# Substitutions in a minibinder against streptothricin hydrolase

Target, streptothricin hydrolase: MKRGLIVIDVQNDYFKGGSMELVAMDKAASNCKRLLNAFRTEQAPLFYIQHISTQDHPTFFAPNTPGCRIHNSIQPQEREVVLIKHYPNSFRETDLNAHLQKAGVEEVVVCGAMSQMCVDSTTRAAFDLGYKCHVISDACATKDLEFDGQLVKASEVQAAFMAALRAPFAQISSTDQFLDNQ

Starting binder, 73 residues: NPEVERLKRRLARHIAEFAEYLKEALAAYEEIVKKTGSPNSPEAKKLLKTILKQLKNAVRVFKQMLEEIRAAQ

The predicted pose of the binder on its target:
């Protein structure tokens, strides 16, 4: 089964000093780098997704700012595909599906941020399009959420969304589990 | 040194891009102050805070890029 890696929104604003710092983003990015290296070694398809906000006066991922640039630790190589999106779903108004089909991808391997937003929406969209999905949980990151005054810690957000995706949308693995099964 | 020239071009491009951000953001700030008659509205304060945060981040990044150029020489 041909696998393609999708690296979602690993951009400067999610890191320390950015406008929307996530919990343990450096660790997640380190695991994204491990996945990138494995896919490059196998010459397997990989795709970067870069979010650029089209909102008026965006507070993060603003166009023409350092915040919207892909983080230096996982820089794309010159020939690697980078697709710009403006919505959480990486397929919406992008060429991602066309790229996956041209490369013959049957299983998408998903990593990046945020676990409850772009990772979740992209995974569910890929499932609905007929792809087998595999989310690499420790290569994803999120932040604390709040609803009606209730704080939900990032670790709880992560667990809840991985649990929800696991049946039936995606297989969930750690980076080590995924790389050990290659 | 081709690597140094590449890094310098990248820095110049990033500076030019950020200058465009500042121009547009400052113009938007001035419009909000004009519409509300005050720099103290929640909208004006929020945009100014965003602009200042972006400037702080950009300066930090440009310093890192300058260090990278220096190290490549």
């Amino acid at each position: 089964m041909k696998r393609g890696l999708i690296v979602i929104d690993v951009q400067n604003d999610y890191f320390k000093g950015g406008s929307m710092e996530l919990v343990a983003m450096d660790k997640a990015a380190s695991n994204c780098k491990r996945l990138l290296n494995a896919f490059r070694t196998e010459q397997a398809p990989l795709f970067y997704i870069q979010h650029i906000s089209t909102q008026d006066h965006p507070t993060f991922f603003a166009p023409n700012t350092p915040g919207c640039r892909i983080h230096n630790s996982i820089q794309p190589q010159e020939r690697e595909v980078v697709l710009i999106k403006h919505y959480p779903n990486s397929f919406r108004e992008t060429d991602l599906n066309a790229h996956l089909q041209k490369a013959g991808v049957e299983e998408v391997v998903v990593c990046g941020a945020m676990s409850q937003m772009c990772v979740d929406s992209t995974t569910r969209a890929a499932f609905d399009l007929g792809y087998k999905c595999h989310v690499i949980s420790d290569a994803c990151a999120t932040k604390d959420l709040e609803f009606d005054g209730q704080l939900v810690k990032a670790s709880e957000v992560q667990a809840a969304f991985m649990a929800a995706l696991r049946a039936p949308f995606a297989q969930i693995s750690s980076t080590d589990q995924f790389l050990d099964n290659q | 040194n081709p690597e140094v020239e590449r890094l310098k071009r990248r820095l110049a491009r990033h500076i030019a891009e950020f200058a465009e951000y500042l121009k547009e953001a400052l113009a938007a700030y001035e419009e909000i102050v004009k519409k509300t008659g005050s720099p103290n509205s929640p909208e004006a304060k929020k945009l100014l805070k965003t602009i200042l945060k972006q400037l702080k981040n950009a300066v930090r990044v440009f310093k890192q890029m300058l260090e990278e150029i220096r190290a490549a020489q």

The site on the target consists largely of loops, and two binder helices lie against it. From helix 1, H14, E17, F18 and Y21 cover target N64, T65, P66 and R69. From helix 2, Q54, A58 and V61 meet target T65 and P66, while L47, K53 and R60 reach target H57, S19 and G17, respectively.

All structures and binding outcomes here are computed predictions, not laboratory measurements. Each mutant is built on, and compared with, the best design so far, called the baseline.

## R10H and A58S

Binder R10, on helix 1, grazes target N72, and A58, on helix 2, rests against target P66. What happens with histidine and serine in their places?

Prediction: The mutant scores below the baseline, which is retained. It has no reliable placement on the target. A polar hydroxyl may suit the proline ring less well than alanine's methyl does, but either substitution could be responsible.

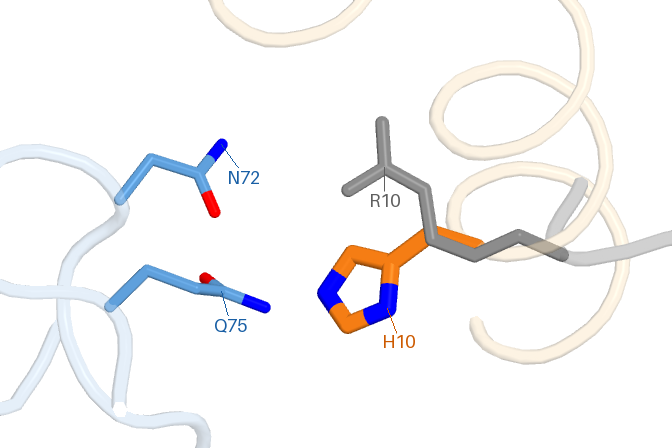
R10H near target N72 and Q75, with the old side chain gray, the new one orange and target residues blue. In every panel, a dashed line is a polar contact in that particular model; a bond that most other predictions lack is treated as absent in the text.

## R10F and E20T

On helix 1, R10 and E20 only brush target N72 and N64, respectively. How does the binder fare when both lose their charges?

Prediction: The modelled interface improves, and both substitutions enter the baseline. F10 makes no lasting contact and T20 still just reaches target N64, so the contacts do not explain the gain.

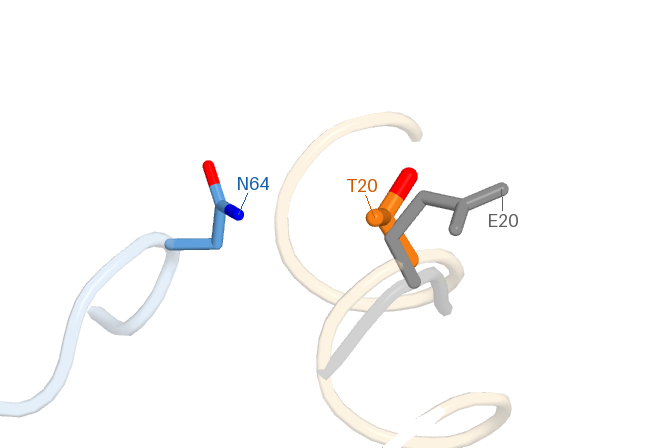
E20T beside target N64.

## Q54F

Binder Q54, on helix 2, lies against target T65. What does an aromatic ring do here?

Prediction: Computed affinity decreases sharply, and Q54 stays. No dependable binding arrangement emerges. The rigid, nonpolar ring probably fits poorly where a flexible amide met the threonine.

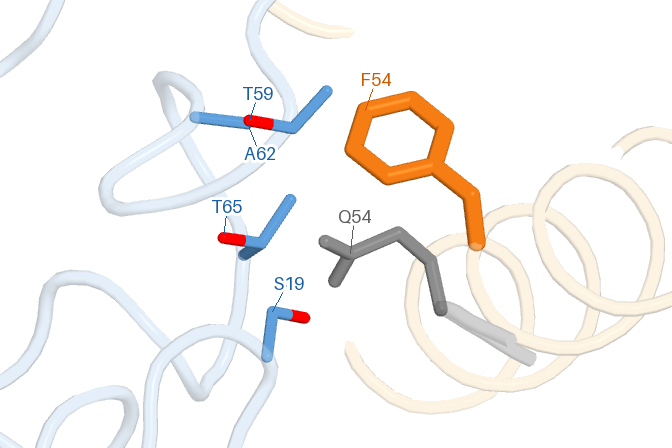
Q54F among target S19, T59, A62 and T65.

## F18D

In the baseline, F18 on helix 1 contacts target T65. What follows from exchanging its ring for a short acid?

Prediction: The mutant is expected to bind far more weakly and cannot be placed with confidence, so F18 remains. Aspartate likely removes nonpolar packing and puts a charge where water has limited access.

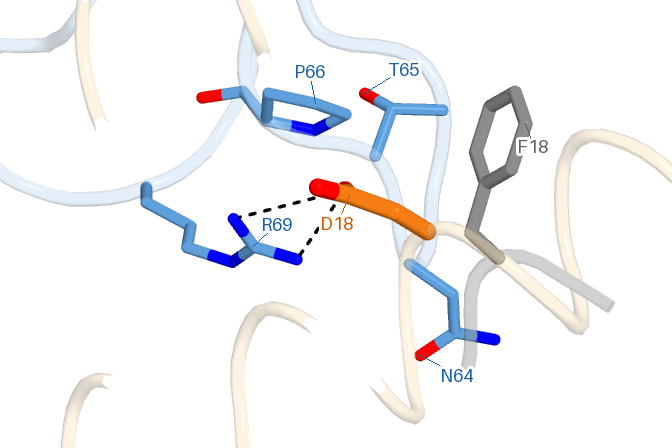
F18D with target N64, T65, P66 and R69.

## Y21W and Q54N

Y21 on helix 1 lies across target N64 and T65, and Q54 on helix 2 also meets that threonine. What comes of enlarging the ring while shortening the amide?

Prediction: The pair is computed to be strongly unfavorable and is dropped. The binder's position becomes uncertain. Tryptophan may be too bulky for this loop, although the two effects are not separated.

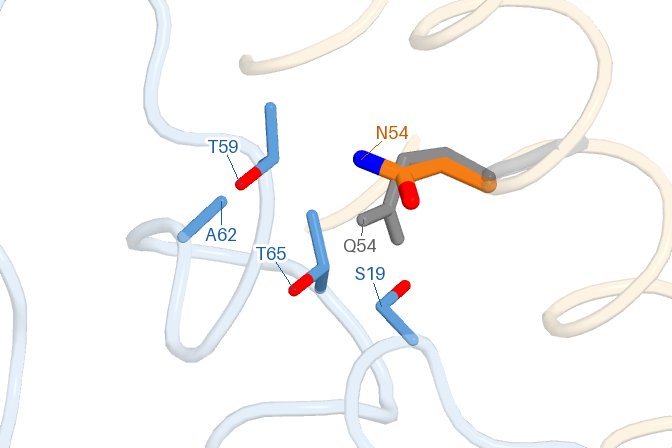
Q54N, laid onto the earlier design's pose, with target S19, T59, A62 and T65.

## N57F

Binder N57, on helix 2, makes only glancing contact with target D13 and G17. How does phenylalanine compare?

Prediction: Modelled affinity increases, and F57 joins the baseline. Its ring sits against target N12, G18, P66 and G67. Glycines leave the backbone accessible and proline offers a nonpolar face, so a broad ring plausibly covers surface that asparagine could not.

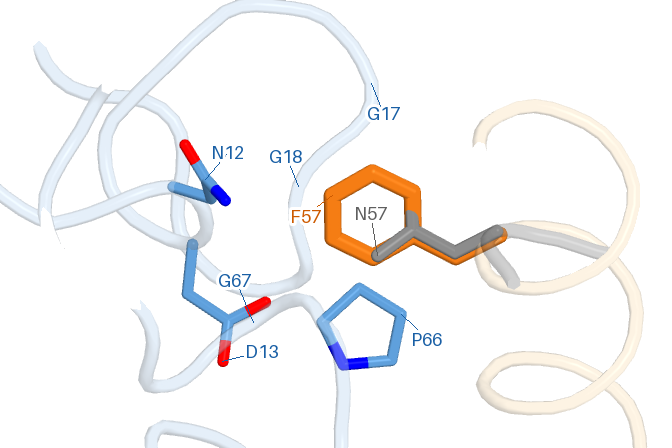
N57F with target N12, D13, G17, G18, P66 and G67.

## Y21F and K46I

Binder Y21 contacts target N64 and T65, whereas K46 on helix 2 has no consistent partner. What if the tyrosine loses its hydroxyl and the lysine becomes isoleucine?

Prediction: The modelled interface deteriorates severely, leaving no trustworthy pose, and neither substitution is kept. Since only Y21 was in steady contact, its hydroxyl is the likelier loss, but K46I may contribute.

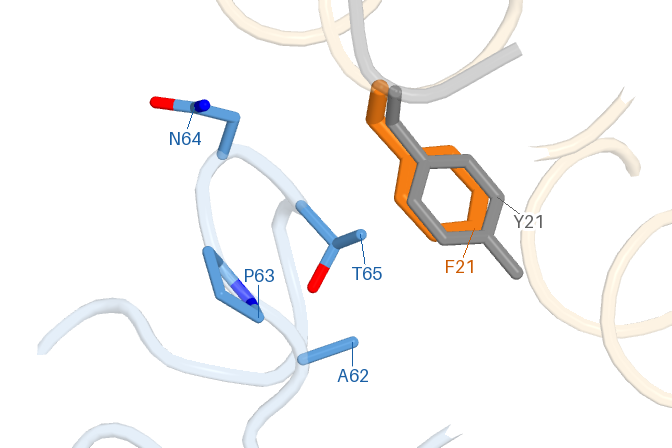
Y21F with target A62, P63, N64 and T65.

## E43D

Binder E43, on helix 2, makes no sustained contact with the target. Does shortening it by one methylene matter?

Prediction: The mutant scores about level with the baseline, which keeps E43. D43 also finds no steady partner, and preserving the charge away from the site probably changes little.

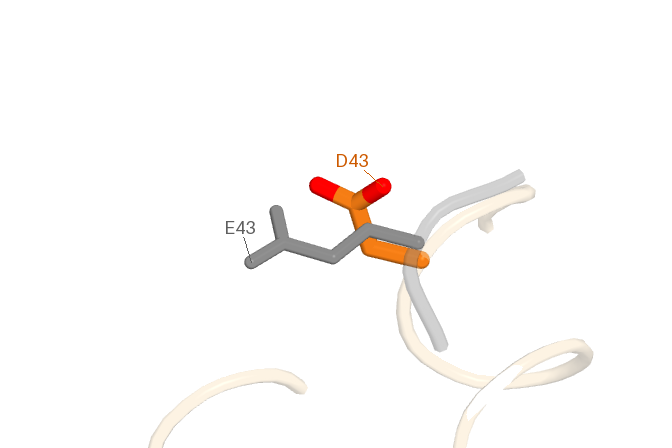
E43D, with no target residue near enough to draw.

## T20E and Q54D

Binder T20 skims target N64, and binder Q54 leans on target T65. What is the effect of making both acidic?

Prediction: Expected affinity decreases steeply, no convincing complex forms, and the baseline stands. The starting design accommodated E20, so suspicion falls on D54, whose charge may be costly to bury against the threonine.

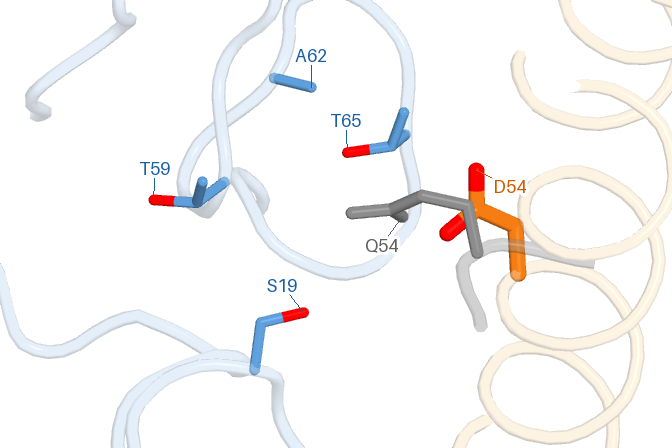
Q54D with target S19, T59, A62 and T65.

## Q54N and F57W

On helix 2, Q54 touches target T65, and F57 covers target N12, G18, P66 and G67. How does a shorter amide combine with a larger ring?

Prediction: This mutant is computed to bind more tightly and becomes the baseline. N54 still meets target T65, and W57 adds target D13 to the ring's contacts. Elsewhere, binder I32 gains contact with target H57, while binder H14 loses its hydrogen bond to target R69.

The wider ring may help, though neither substitution is isolated. Because N54 is tolerated here, Y21W looks the likelier cause of the earlier Y21W and Q54N result.

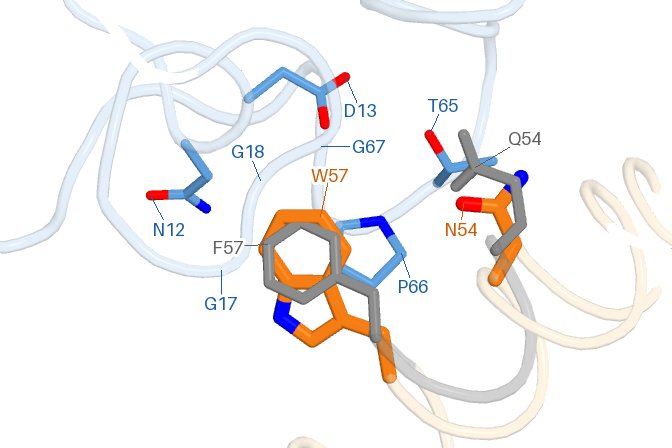
F57W and Q54N with target N12, D13, G17, G18, T65, P66 and G67.

## E43D and W57F

Binder E43 has no regular target contact, while W57 spans target N12, D13, G18, P66 and G67. What happens when both shrink?

Prediction: The combination is computed to be unfavorable and is set aside. F57 keeps the ring's contacts except target D13, and binder N54 loses target T65. E43D alone made little difference earlier, which points to the smaller ring in this background.

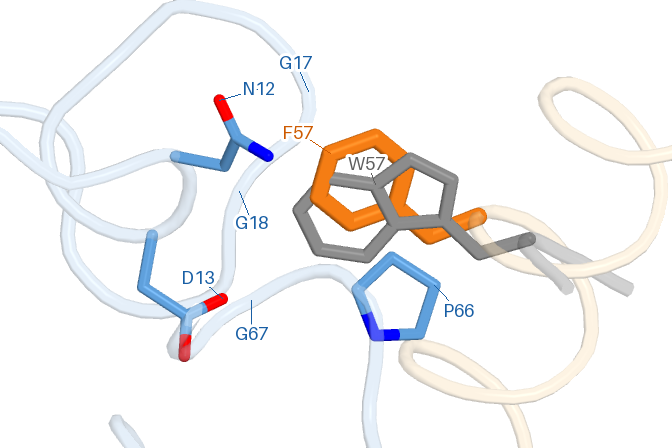
W57F with target N12, D13, G17, G18, P66 and G67.

## M65E

Binder M65, on helix 2, has no persistent partner on the target. What does a negative charge do there?

Prediction: Computed affinity is essentially unchanged, and the baseline keeps M65. E65 forms no steady contact either, suggesting that the position lies outside the interface.

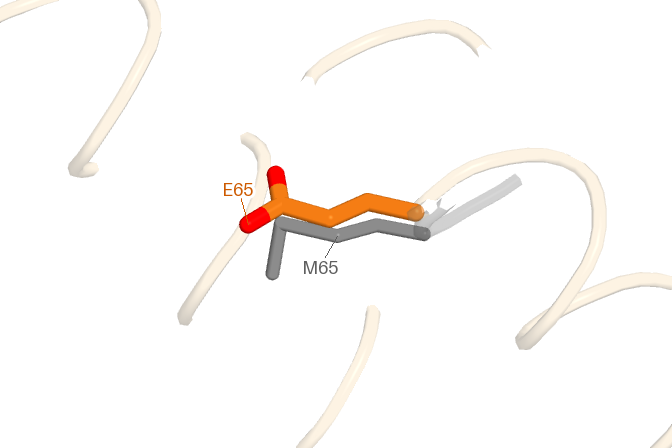
M65E, with no target residue close enough to show.

## Y21F and N54Q

Binder Y21 rests on target N64 and T65, and binder N54 shares that threonine. What results from removing the hydroxyl while restoring glutamine?

Prediction: The mutant scores far below the baseline, has no well-defined pose and is discarded. Q54 served in earlier baselines, and both mutants carrying Y21F fare badly. The hydroxyl may therefore suit this polar loop, although no specific hydrogen bond is identified for it.

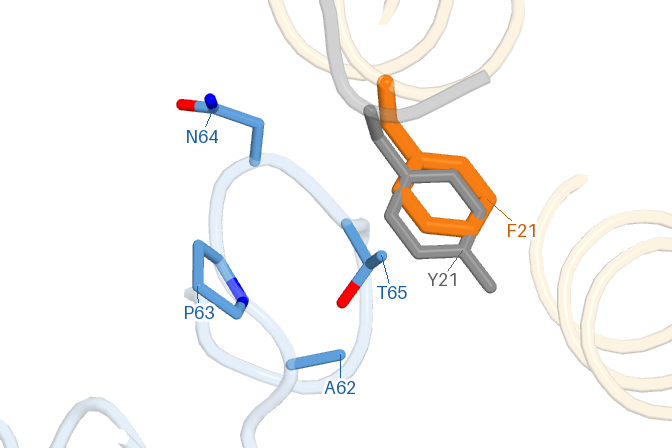
Y21F beside target A62, P63, N64 and T65.

## F10R, W57F and M65E

Binder F10 on helix 1 and M65 on helix 2 lack stable target contacts, while W57 lies over target N12, D13, G18, P66 and G67. How do two charged residues and a smaller ring fare together?

Prediction: The modelled interface improves, and all three substitutions are carried forward. R10 and E65 make no steady target contact, F57 touches target N12, P66 and G67, and binder H14 regains its hydrogen bond to target R69.

That bond may contribute, and charges may suit exposed positions better than nonpolar groups. No single substitution can be credited. W57F earlier accompanied a loss, so the preferred ring may depend on the surrounding sequence.

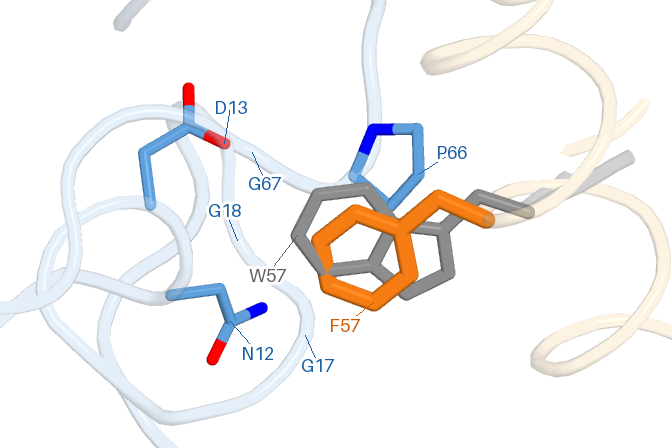
W57F among target N12, D13, G17, G18, P66 and G67.

## E17A and K46S

E17 on helix 1 touches target N64 and forms a salt bridge with target R69. K46 on helix 2 now grazes target T59. What follows from trimming both?

Prediction: Modelled affinity decreases, and the baseline is kept. A17 still meets target N64 but cannot form the salt bridge, and S46 has no lasting contact. The lost charge pair is the likeliest cause, though it is not tested alone.

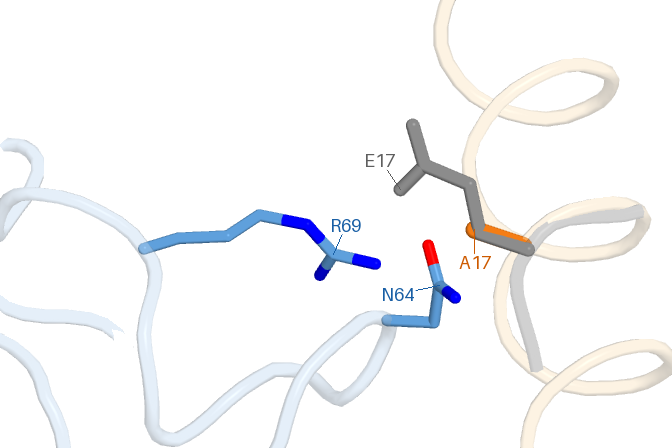
E17A with target N64 and R69.

## The resulting design: E20T, Q54N, N57F and M65E

The best design overall comes from the F10R, W57F and M65E mutant, which restores the original R10. It has a confidently modelled interface and is predicted to bind far more tightly than the starting binder.

Final sequence: NPEVERLKRRLARHIAEFATYLKEALAAYEEIVKKTGSPNSPEAKKLLKTILKNLKFAVRVFKQELEEIRAAQ

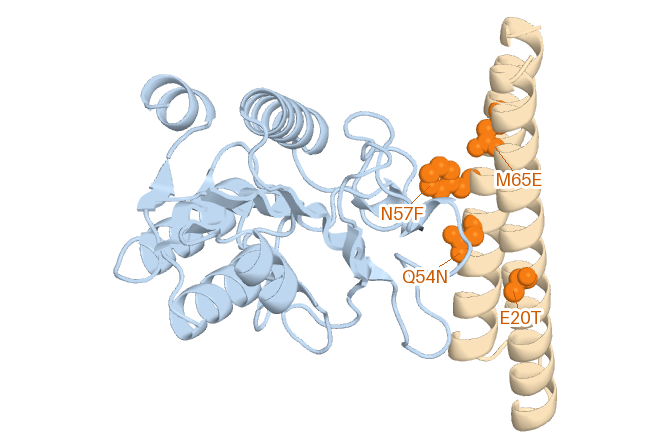
The whole final complex, with the target pale blue, the binder pale orange and side chains that differ from the start as orange spheres.

## What this target wants from a binder

The predictions favor close packing around target N64 to G67. On binder helix 1, that means tyrosine at 21 against target N64 and T65, with H14 and E17 offering target R69 a hydrogen bond and a salt bridge. Phenylalanine is much preferred to aspartate at 18, even though F18 is not among the final design's main contacts.

On binder helix 2, they favor an aromatic ring at 57 over target N12, P66 and G67; N57F is the only gain traced to a single substitution. Position 54 suits a neutral amide, glutamine or asparagine, against target T65. Nonpolar A58 and V61 cover target P66, while L47 and K53 meet target H57 and S19, though none of these is varied alone.

The predictions argue against phenylalanine at binder position 54. On the less direct evidence of paired substitutions, they also disfavor aspartate at 54, phenylalanine or tryptophan at 21, loss of the acid at 17 and possibly serine at 58.